# Nanobody mutations against a DUF664 domain-containing protein

The target is a DUF664 domain-containing protein from Solirubrobacterales: MRREHAPENAMDDPDEIAAFHDRCSDLMRALLEELARTPERARPFPEIEDALGWPRRRIASVLGGVSHLRHTEFGGRRPYRFHDDRASASGRWELFMDDVQAAAVRDAL

The starting binder is a nanobody, numbered sequentially along its chain: EVQLVESGGGLVQPGGSLTLSCAASGFIFSIDATAWYRQAPGKKRELVAGIDSSGSTDYADSVKGRFTISRDNAKNSVYLQMNSLRAEDTAVYYCAAGVGPFIDGDFLLYWGQGTLVTVSS

Here is the predicted structure of the unmutated complex.
């Protein structure tokens, strides 16, 4: 039986997403900007690794920085979404931005 | 920083039960997911169970139906209830915590020192 995640605490205000992006480090921005290139397309971590040229541990460390920033300054809201597809055909965690999140990041460039 | 302290390990007979505890302290706002991993002598460290901040849980196939992970947010603690223990459950059990709902080890940035569980006649 497939397990559903509880609703995510996602950012949905373009102005908040732009402010978040402005507060990010260069590596955090690179991750967000890469996700923004493929709005609504959930991507497993190996694909994101290939796109950025990063090992998995760097993605994890950068997401740690994102988590610190969102919890300390942005009410714990996430500037991305995730999909737990480990029980289905892909068998993996997948990460993406919705259309609003992706557009806000692209507009902040 | 986050510090994790495991407790509750020990010697138990096959078929017995044991409860492991993981208490978190420090900057706990950075923790979204907590997981139990175990490592038996000569084997790779493996995921046992994970729980994220939303309460979603996941279990290794070898422990499903026997182990239950739970969280007490008031105590900043996560528990692993282990029932119907078998000799093959003998291992050092590690509590690990990290960001996002990701319970893969690469996303678990903080690790405890481990607690030994021995299942033997």
């Amino acid at each position: 039986m497939r397990r559903e995640h509880a609703p995510e605490n996602a950012m949905d205000d373009p102005d908040e997403i732009a402010a978040f992006h402005d507060r990010c480090s260069d590596l955090m921005r690179a991750l967000l900007e890469e996700l923004a290139r493929t709005p609504e397309r959930a991507r497993p971590f190996p694909e994101i690794e290939d796109a950025l040229g990063w090992p998995r541990r760097r993605i994890a460390s950068v997401l740690g920085g994102v988590s610190h920033l969102r919890h300390t300054e942005f009410g714990g809201r996430r500037p991305y979404r995730f999909h737990d597809d480990r029980a289905s055909a892909s068998g993996r965690w997948e990460l993406f931005m919705d259309d609003v999140q992706a557009a806000a990041v692209r507009d902040a460039l | 920083e986050v510090q994790l302290v495991e407790s509750g390990g020990g010697l138990v007979q096959p078929g017995g039960s044991l409860t492991l505890s993981c208490a978190a302290s420090g900057f706990i706002f950075s923790i979204d997911a907590t997981a139990w991993y175990r490592q038996a002598p000569g084997k790779k460290r493996e995921l046992v169970a994970g729980i994220d901040s939303s309460g979603s849980t996941d279990y290794a196939d070898s422990v499903k139906g026997r182990f239950t992970i739970s969280r007490d947010n008031a105590k900043n603690s996560v528990y692993l209830q282990m029932n119907s223990l078998r000799a093959e459950d003998t291992a050092v059990y590690y509590c690990a915590a990290g960001v996002g709902p990701f319970i893969d080890g690469d996303f678990l940035l903080y690790w405890g020192q481990g607690t030994l569980v021995t299942v033997s006649s």

All structures and binding outcomes here are computed predictions, and none has been measured.

1. Q: Do Asp32Trp, Pro101Val and Phe107Tyr leave the starting binder's affinity intact? A: No, predicted affinity drops. Binder Asp32, in CDR1, starts with salt bridges to target Arg70 and Arg78 and a hydrogen bond to His71. In CDR3, Pro101 rests against target His5, Phe82 and Trp93, and binder Phe107 against target Phe45, Arg56 and Ala60. The variant cannot be placed reliably. Tryptophan cannot make those salt bridges, which may matter, but any of the mutations could contribute. The start remains the running best.

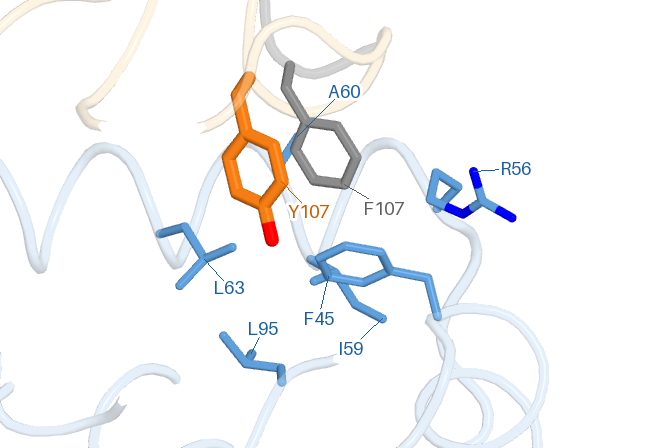
Phe107Tyr is laid onto the earlier pose, with the old side chain gray, the new one orange, and target residues including Phe45, Arg56 and Ala60 blue. Only one of the repeated predictions is pictured each time, with dashes for its possible hydrogen bonds; some don't hold up in repeat predictions, and the text doesn't count them.

2. Q: How do Asp32Ile, Asp52Lys and Ser54Gly alter the way the binder recognises the target? A: Predicted recognition worsens. Isoleucine removes the binder's charge facing target Arg70 and Arg78. In CDR2, lysine reverses the charge of Asp52, which hydrogen-bonds to target His5, while binder Ser54 only grazes that histidine. No dependable pose emerges, so lost polar pairing is only a plausible explanation.

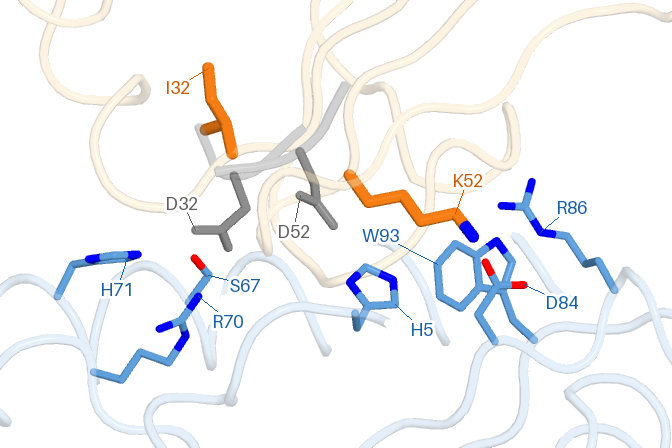
Asp32Ile and Asp52Lys are overlaid on the earlier pose near target His5, Arg70 and His71.

3. Q: What would you expect if Phe29Thr, Asp106Tyr and Phe107Gly were applied to the binder? A: Expect stronger binding, probably. In CDR3, Asp106 lies only against target Arg56, whereas tyrosine reaches target Phe45, Pro46, Glu49 and Arg57, hydrogen-bonding to Glu49 and, through its backbone, to Arg57. A ring with a polar tip seems to suit this mixed surface, although binder Gly107 gives up most of the packing next door. The pose shifts, and binder position 29 trades target His71 for hydrogen bonds with Ser67 and His68. The individual contributions cannot be separated, and all three mutations enter the running best.

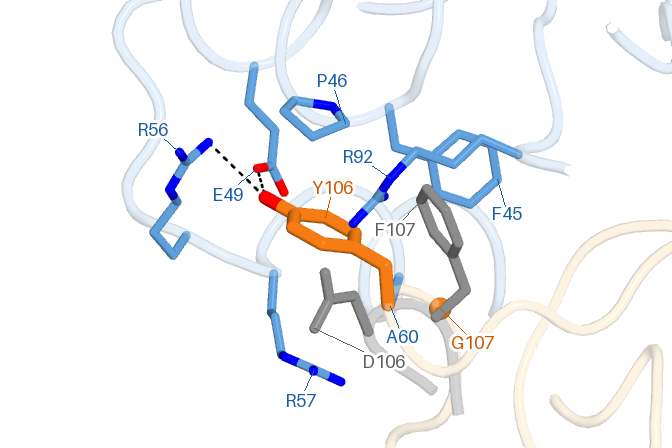
Asp106Tyr and Phe107Gly appear near target Phe45, Glu49 and Arg57, with the old binder laid onto the new pose.

4. Q: Does the Thr29Leu, Ile103Tyr and Tyr106Glu variant show enhanced affinity over the running best? A: No, predicted affinity is greatly diminished. Leucine lacks the hydroxyl that binder Thr29 offers target His68, and Ile103 in CDR3 has only a glancing contact with target Trp93 to lose. Glutamate removes the ring of binder Tyr106 and could put negative charge near target Glu49. These are inferences, as the variant's placement is uncertain.

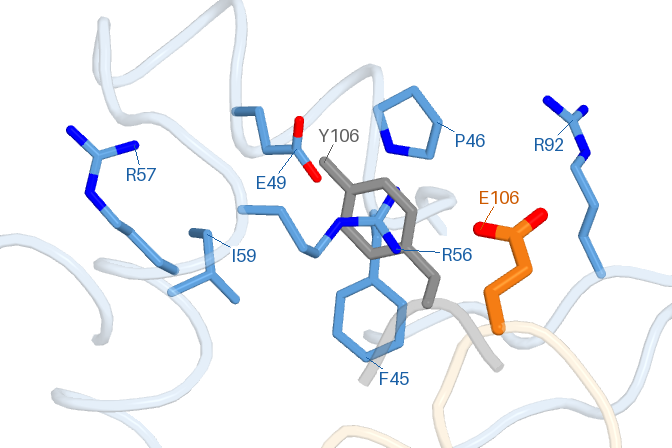
Tyr106Glu is shown with target Phe45, Pro46, Glu49 and Arg57.

5. Q: Is the Ser56Gln, Tyr59Glu and Tyr106Asp variant likely to gain or lose affinity? A: It is predicted to lose a great deal. Binder Ser56 and Tyr59, both in CDR2, have no persistent target contact in the running best. Suspicion therefore falls on losing the packing of binder Tyr106 around target Phe45 and Pro46. However, there is no trustworthy pose, and the CDR2 mutations could act indirectly.

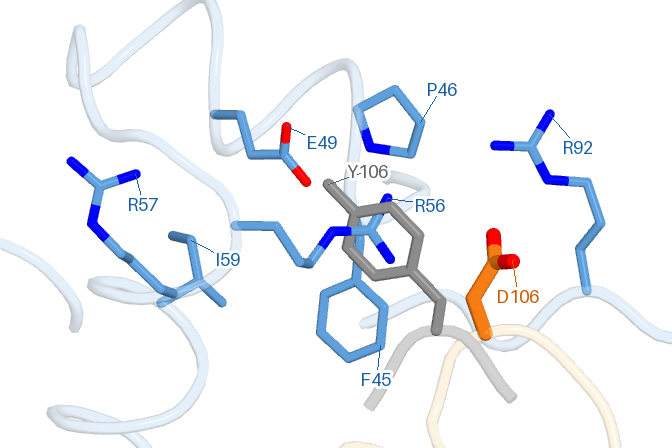
Tyr106Asp is drawn beside target Phe45, Pro46, Glu49 and Arg57.

6. Q: Do Thr29Ser, Asp32Trp and Gly105Glu strengthen how the binder holds onto the target? A: No, modelled binding gets much weaker. Serine keeps a hydroxyl at binder position 29, but tryptophan replaces the carboxylate paired with target Arg70 and Arg78. Gly105 in CDR3 only brushes target Arg57, though adding a side chain could restrict the loop's shape. The variant finds no clear binding position, leaving both explanations open.

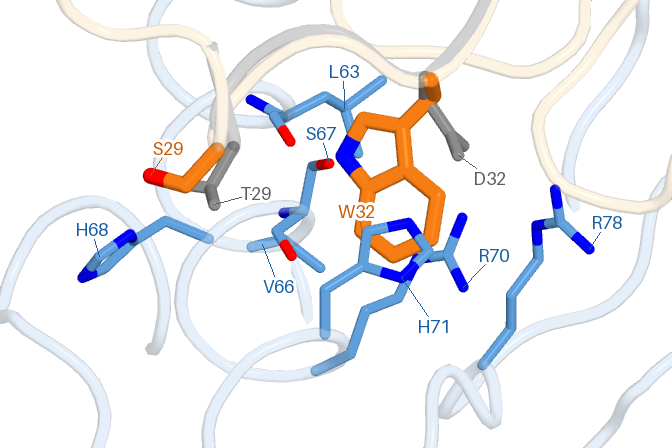
Asp32Trp and Thr29Ser are laid onto the earlier pose near target Ser67, His68, Arg70 and Arg78.

7. Q: Do Thr29Phe, Val99Ala and Gly107Ile leave the binder's affinity intact? A: No, predicted affinity actually increases, by a large margin. Binder Phe29 gives up some of threonine's hydrogen bonds but keeps the backbone bond with target His68 and lies against His68 and Thr72. In CDR3, Ala99 keeps target Leu63 while releasing Ala60, and binder Ile107 now covers target Phe45 and Ala60. Better nonpolar packing plausibly explains the joint gain. Elsewhere, binder Phe102 regains target Phe45, and binder Asp32 loses its bridge to target Arg78 but adds a hydrogen bond to Ser67 and packing against His71. This variant becomes the running best.

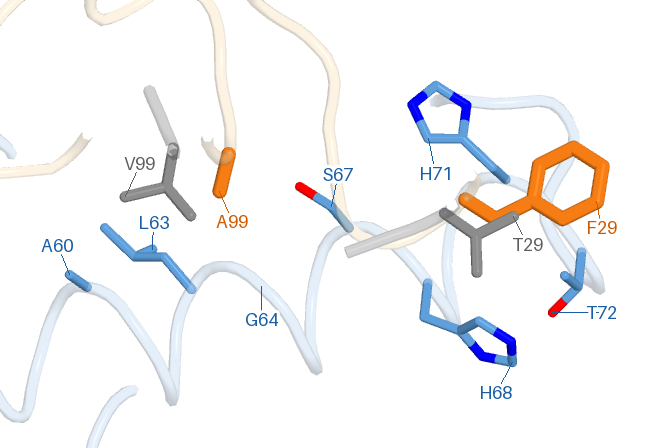
Thr29Phe and Val99Ala are shown with target Ala60, Leu63, His68 and Thr72.

8. Q: How do Phe29Asn, Ser56Asp and Gly100Tyr alter recognition of the target? A: Computed recognition worsens sharply. Asparagine removes the binder ring lying against target His68 and Thr72. Binder Ser56 by now touches target His5 and hydrogen-bonds to the Ala6 backbone, an arrangement aspartate may disturb. Gly100 in CDR3 skims target Ser67, Arg70, Arg78 and Tyr80, where tyrosine may not fit. The modelled complex is too uncertain to distinguish these possibilities.

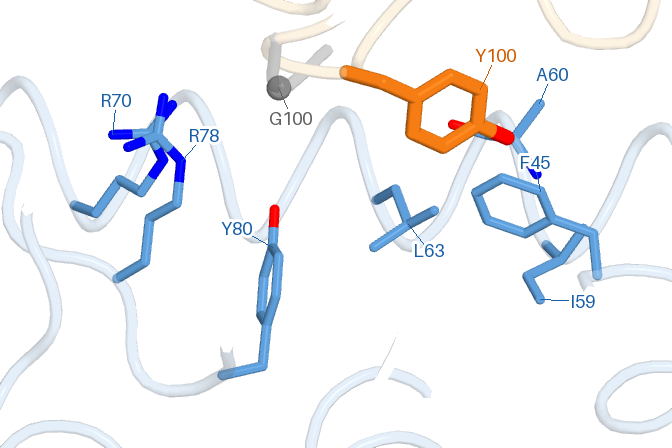
Gly100Tyr appears among target Leu63, Arg70, Arg78 and Tyr80.

9. Q: What would you expect from applying Ser56Phe, Gly100Asp and Gly105Ala? A: Expect much weaker binding. Binder Asp100 does form salt bridges with target Arg70 and Arg78, but the pose shifts. Binder position 56 loses target His5 and Ala6, and binder position 105 loses its backbone hydrogen bond to target Arg57. CDR1 also gives up hydrogen bonds to target Ser67 and His68 and packing against Gly64. The new charge pairs apparently cannot repay such widespread losses.

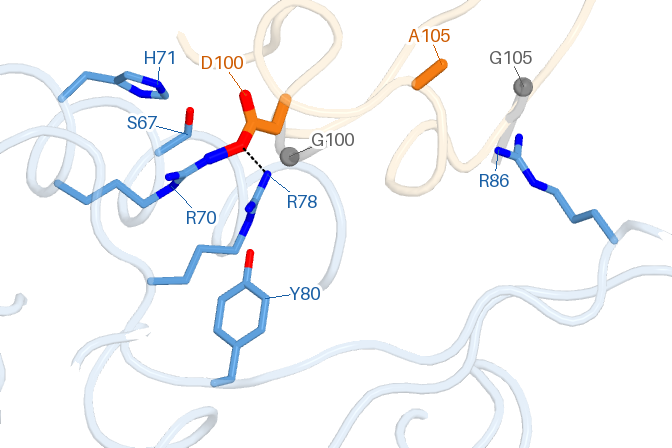
Gly100Asp and Gly105Ala are drawn with target Arg70, Arg78 and Tyr80.

10. Q: Does the Asp58Gly, Gly100Ser and Tyr106Asp variant show enhanced affinity over the running best? A: No, computed affinity is much diminished. Asp58 in CDR2 forms a salt bridge with target Arg3, which glycine cannot do. Binder Tyr106 now spans target Phe45, Pro46, Glu49, Arg56, Arg57 and Ile59, probably too broad a surface for aspartate. Serine also adds bulk at binder position 100. Without a reliable pose, the cause stays unresolved.

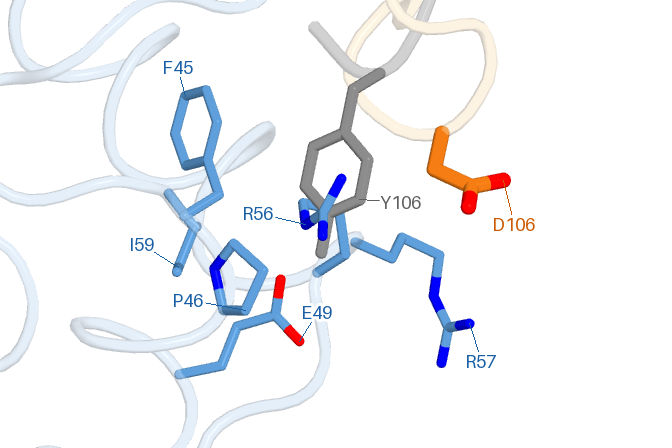
Tyr106Asp is shown near target Phe45, Glu49, Arg57 and Ile59.

11. Q: Is the Pro101Leu, Asp104Glu and Gly105Ser variant likely to gain or lose affinity? A: A large loss is predicted. In the running best's CDR3, Pro101 sits against target Arg78 and Phe82, Asp104 against target Trp93, and the Gly105 backbone bonds to target Arg57. Proline restricts backbone shape and glycine permits unusual turns, so replacing both may reshape the loop. No convincing pose is available to check this.

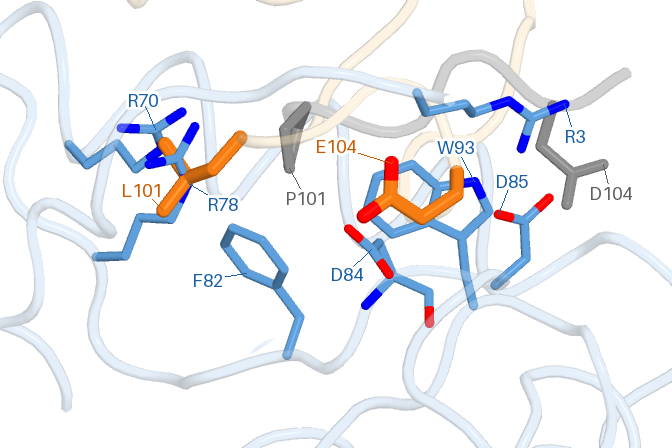
Pro101Leu and Asp104Glu are overlaid on the earlier pose near target Arg78, Phe82 and Trp93.

12. Q: Do Asp32Asn, Asp58His and Tyr106Asp strengthen the binder's hold? A: No, predicted binding gets far weaker. The binder adopts a different pose. Its Asn32, similar in size to aspartate but uncharged, keeps no lasting contact, and its His58 touches target Met1 in place of the Arg3 salt bridge. Binder Asp106 moves to target Arg78, Tyr80 and Phe82, pairing with the arginine. Removing two negative charges while adding another elsewhere may encourage this rearrangement.

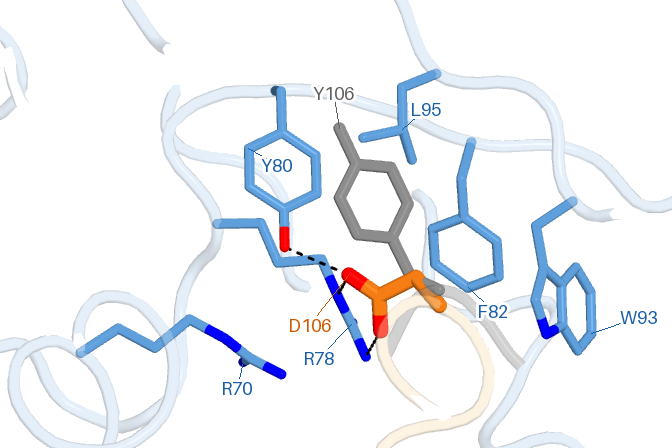
Tyr106Asp appears near target Arg78, Tyr80 and Phe82, with the old binder laid onto the new pose.

13. Q: Do Ser53Asp, Ile103Tyr and Tyr106Glu leave affinity intact? A: No, modelled affinity drops. In CDR2, position 53 goes from grazing target His71 to a salt bridge with Arg70, while binder Tyr103 gains packing against target Arg86 and Trp93. Binder Glu106 and Asp104 both pair with target Arg56, but the tyrosine's wider packing and hydrogen bonds vanish. Binder Asp32, Asp58 and Asp104 also lose packing. Added salt bridges seem a poor exchange for that close fit.

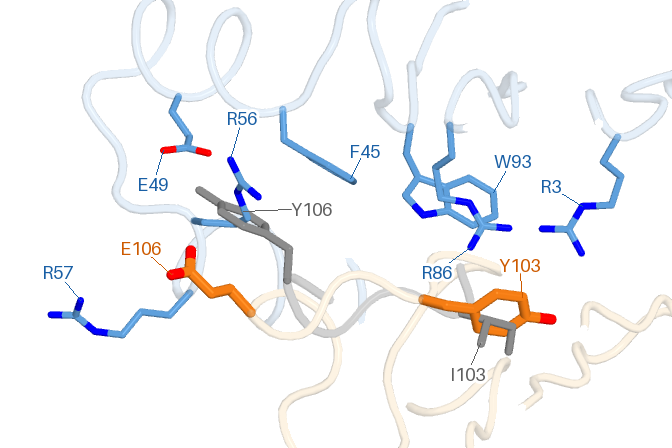
Tyr106Glu and Ile103Tyr are shown with target Phe45, Arg56, Arg86 and Trp93.

14. Q: How do Asp32Tyr, Ile103Tyr and Tyr106Glu alter the way the binder recognises the target? A: Predicted recognition worsens greatly. This variant shares two mutations with the previous trial, but lacks binder Asp53 and replaces the carboxylate that engages target Ser67, Arg70 and His71. Disrupting CDR1 and CDR3 contacts together may explain the larger fall, although the binder cannot be positioned with confidence.

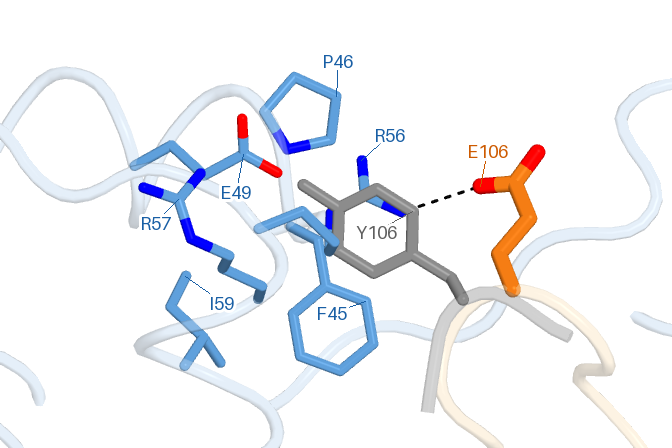
Tyr106Glu is drawn beside target Phe45, Glu49, Arg56 and Arg57.

15. Q: What would you expect if the binder received Ser30Asn, Asp32Gln and Phe102Trp? A: Expect far weaker binding. Ser30 in CDR1 lies against target Gly64, where space may be limited, and glutamine removes the binder's charge facing target Arg70. Phe102 in CDR3 nestles among target Phe45, Leu63, Tyr80, Phe82, Trp93 and Leu95, a hydrophobic pocket that may not accommodate tryptophan. Every mutation adds size, but crowding remains a guess without a settled pose.

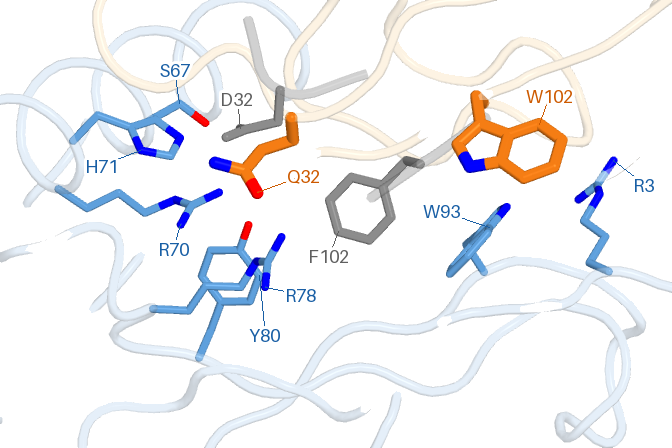
Phe102Trp and Asp32Gln are laid onto the earlier pose near target Arg70, His71, Tyr80 and Trp93.

16. Q: Does the Ser30Arg, Ser53Asp and Ala99His variant show enhanced affinity over the running best? A: No, predicted affinity is sharply diminished. Binder position 30 leaves target Gly64 for His71, binder Asp53 pairs with target Arg70, and binder His99 extends beyond target Leu63 to Gly64 and Ser67. Meanwhile, binder Phe29 loses its backbone bond with target His68 and its contact with Thr72, and binder Asp32 stops resting on target His71. The larger side chains may wedge CDR1 away from this helix.

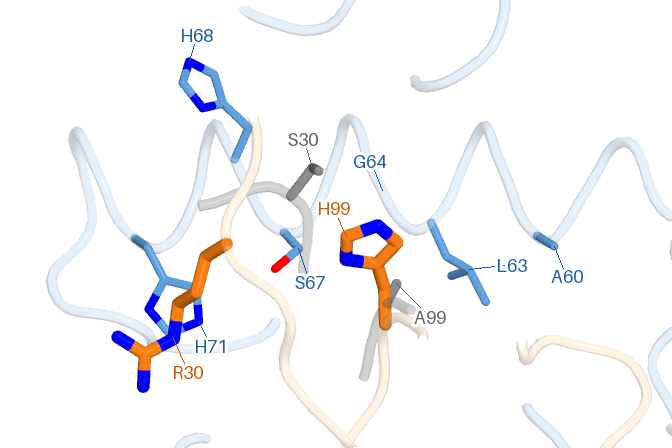
Ala99His and Ser30Arg appear with target Leu63, Gly64, Ser67 and His71.

17. Q: Is the Asp32Tyr, Ser53Asp and Tyr106Glu variant likely to gain or lose affinity? A: It is expected to lose heavily. The pose shifts, and neither Tyr32 nor Glu106 of the binder holds a stable contact. Binder Asp53 engages target Arg70, His71 and Arg78, seemingly taking over the role of binder Asp32. However, binder Phe29 leaves target His68 and Thr72, and binder Asp58 approaches target Asp84, where like charges may repel.

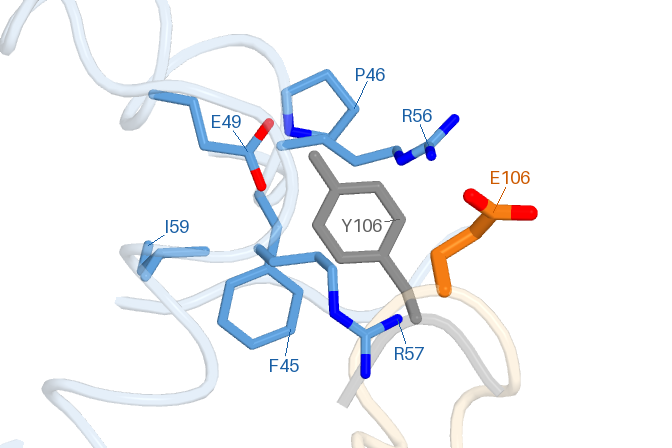
Tyr106Glu is shown with target Phe45, Pro46, Glu49 and Arg57.

The best design overall comes from trial 7 and is predicted to bind far better than the start. With Phe29 restored, it differs by Val99Ala, Asp106Tyr and Phe107Ile: EVQLVESGGGLVQPGGSLTLSCAASGFIFSIDATAWYRQAPGKKRELVAGIDSSGSTDYADSVKGRFTISRDNAKNSVYLQMNSLRAEDTAVYYCAAGAGPFIDGYILLYWGQGTLVTVSS

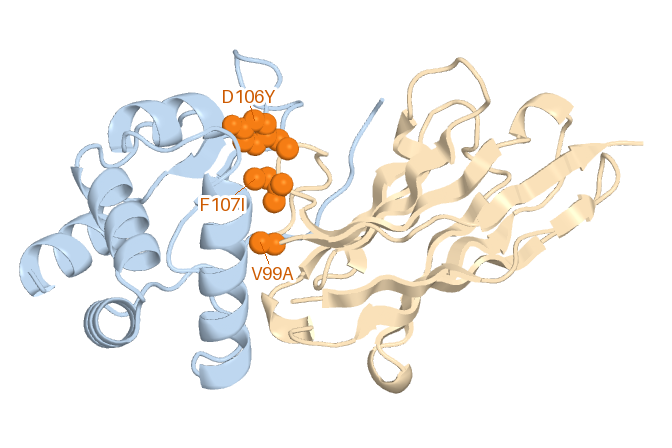
The final complex shows the target in pale blue and the binder in pale orange, with side chains that differ from the start as orange spheres.

For this target, the predictions favor a CDR3 with phenylalanine at 102 in the hydrophobic pocket, tyrosine at 106 across target Phe45, Glu49 and Arg57, and a nonpolar residue such as isoleucine at 107. Along the target helix, they favor an aromatic ring at binder position 29, small residues at 30 and 99, and aspartate at 32 facing target Arg70. Binder Ser56 and Asp58 add polar contacts with the target's N-terminal loop. Because the mutations come in groups, each preference is an inference. The predictions argue against acids at binder position 106, removing the charge at 32, replacing binder Gly100, Pro101 or Gly105, and adding salt bridges at the expense of existing packing and backbone hydrogen bonds.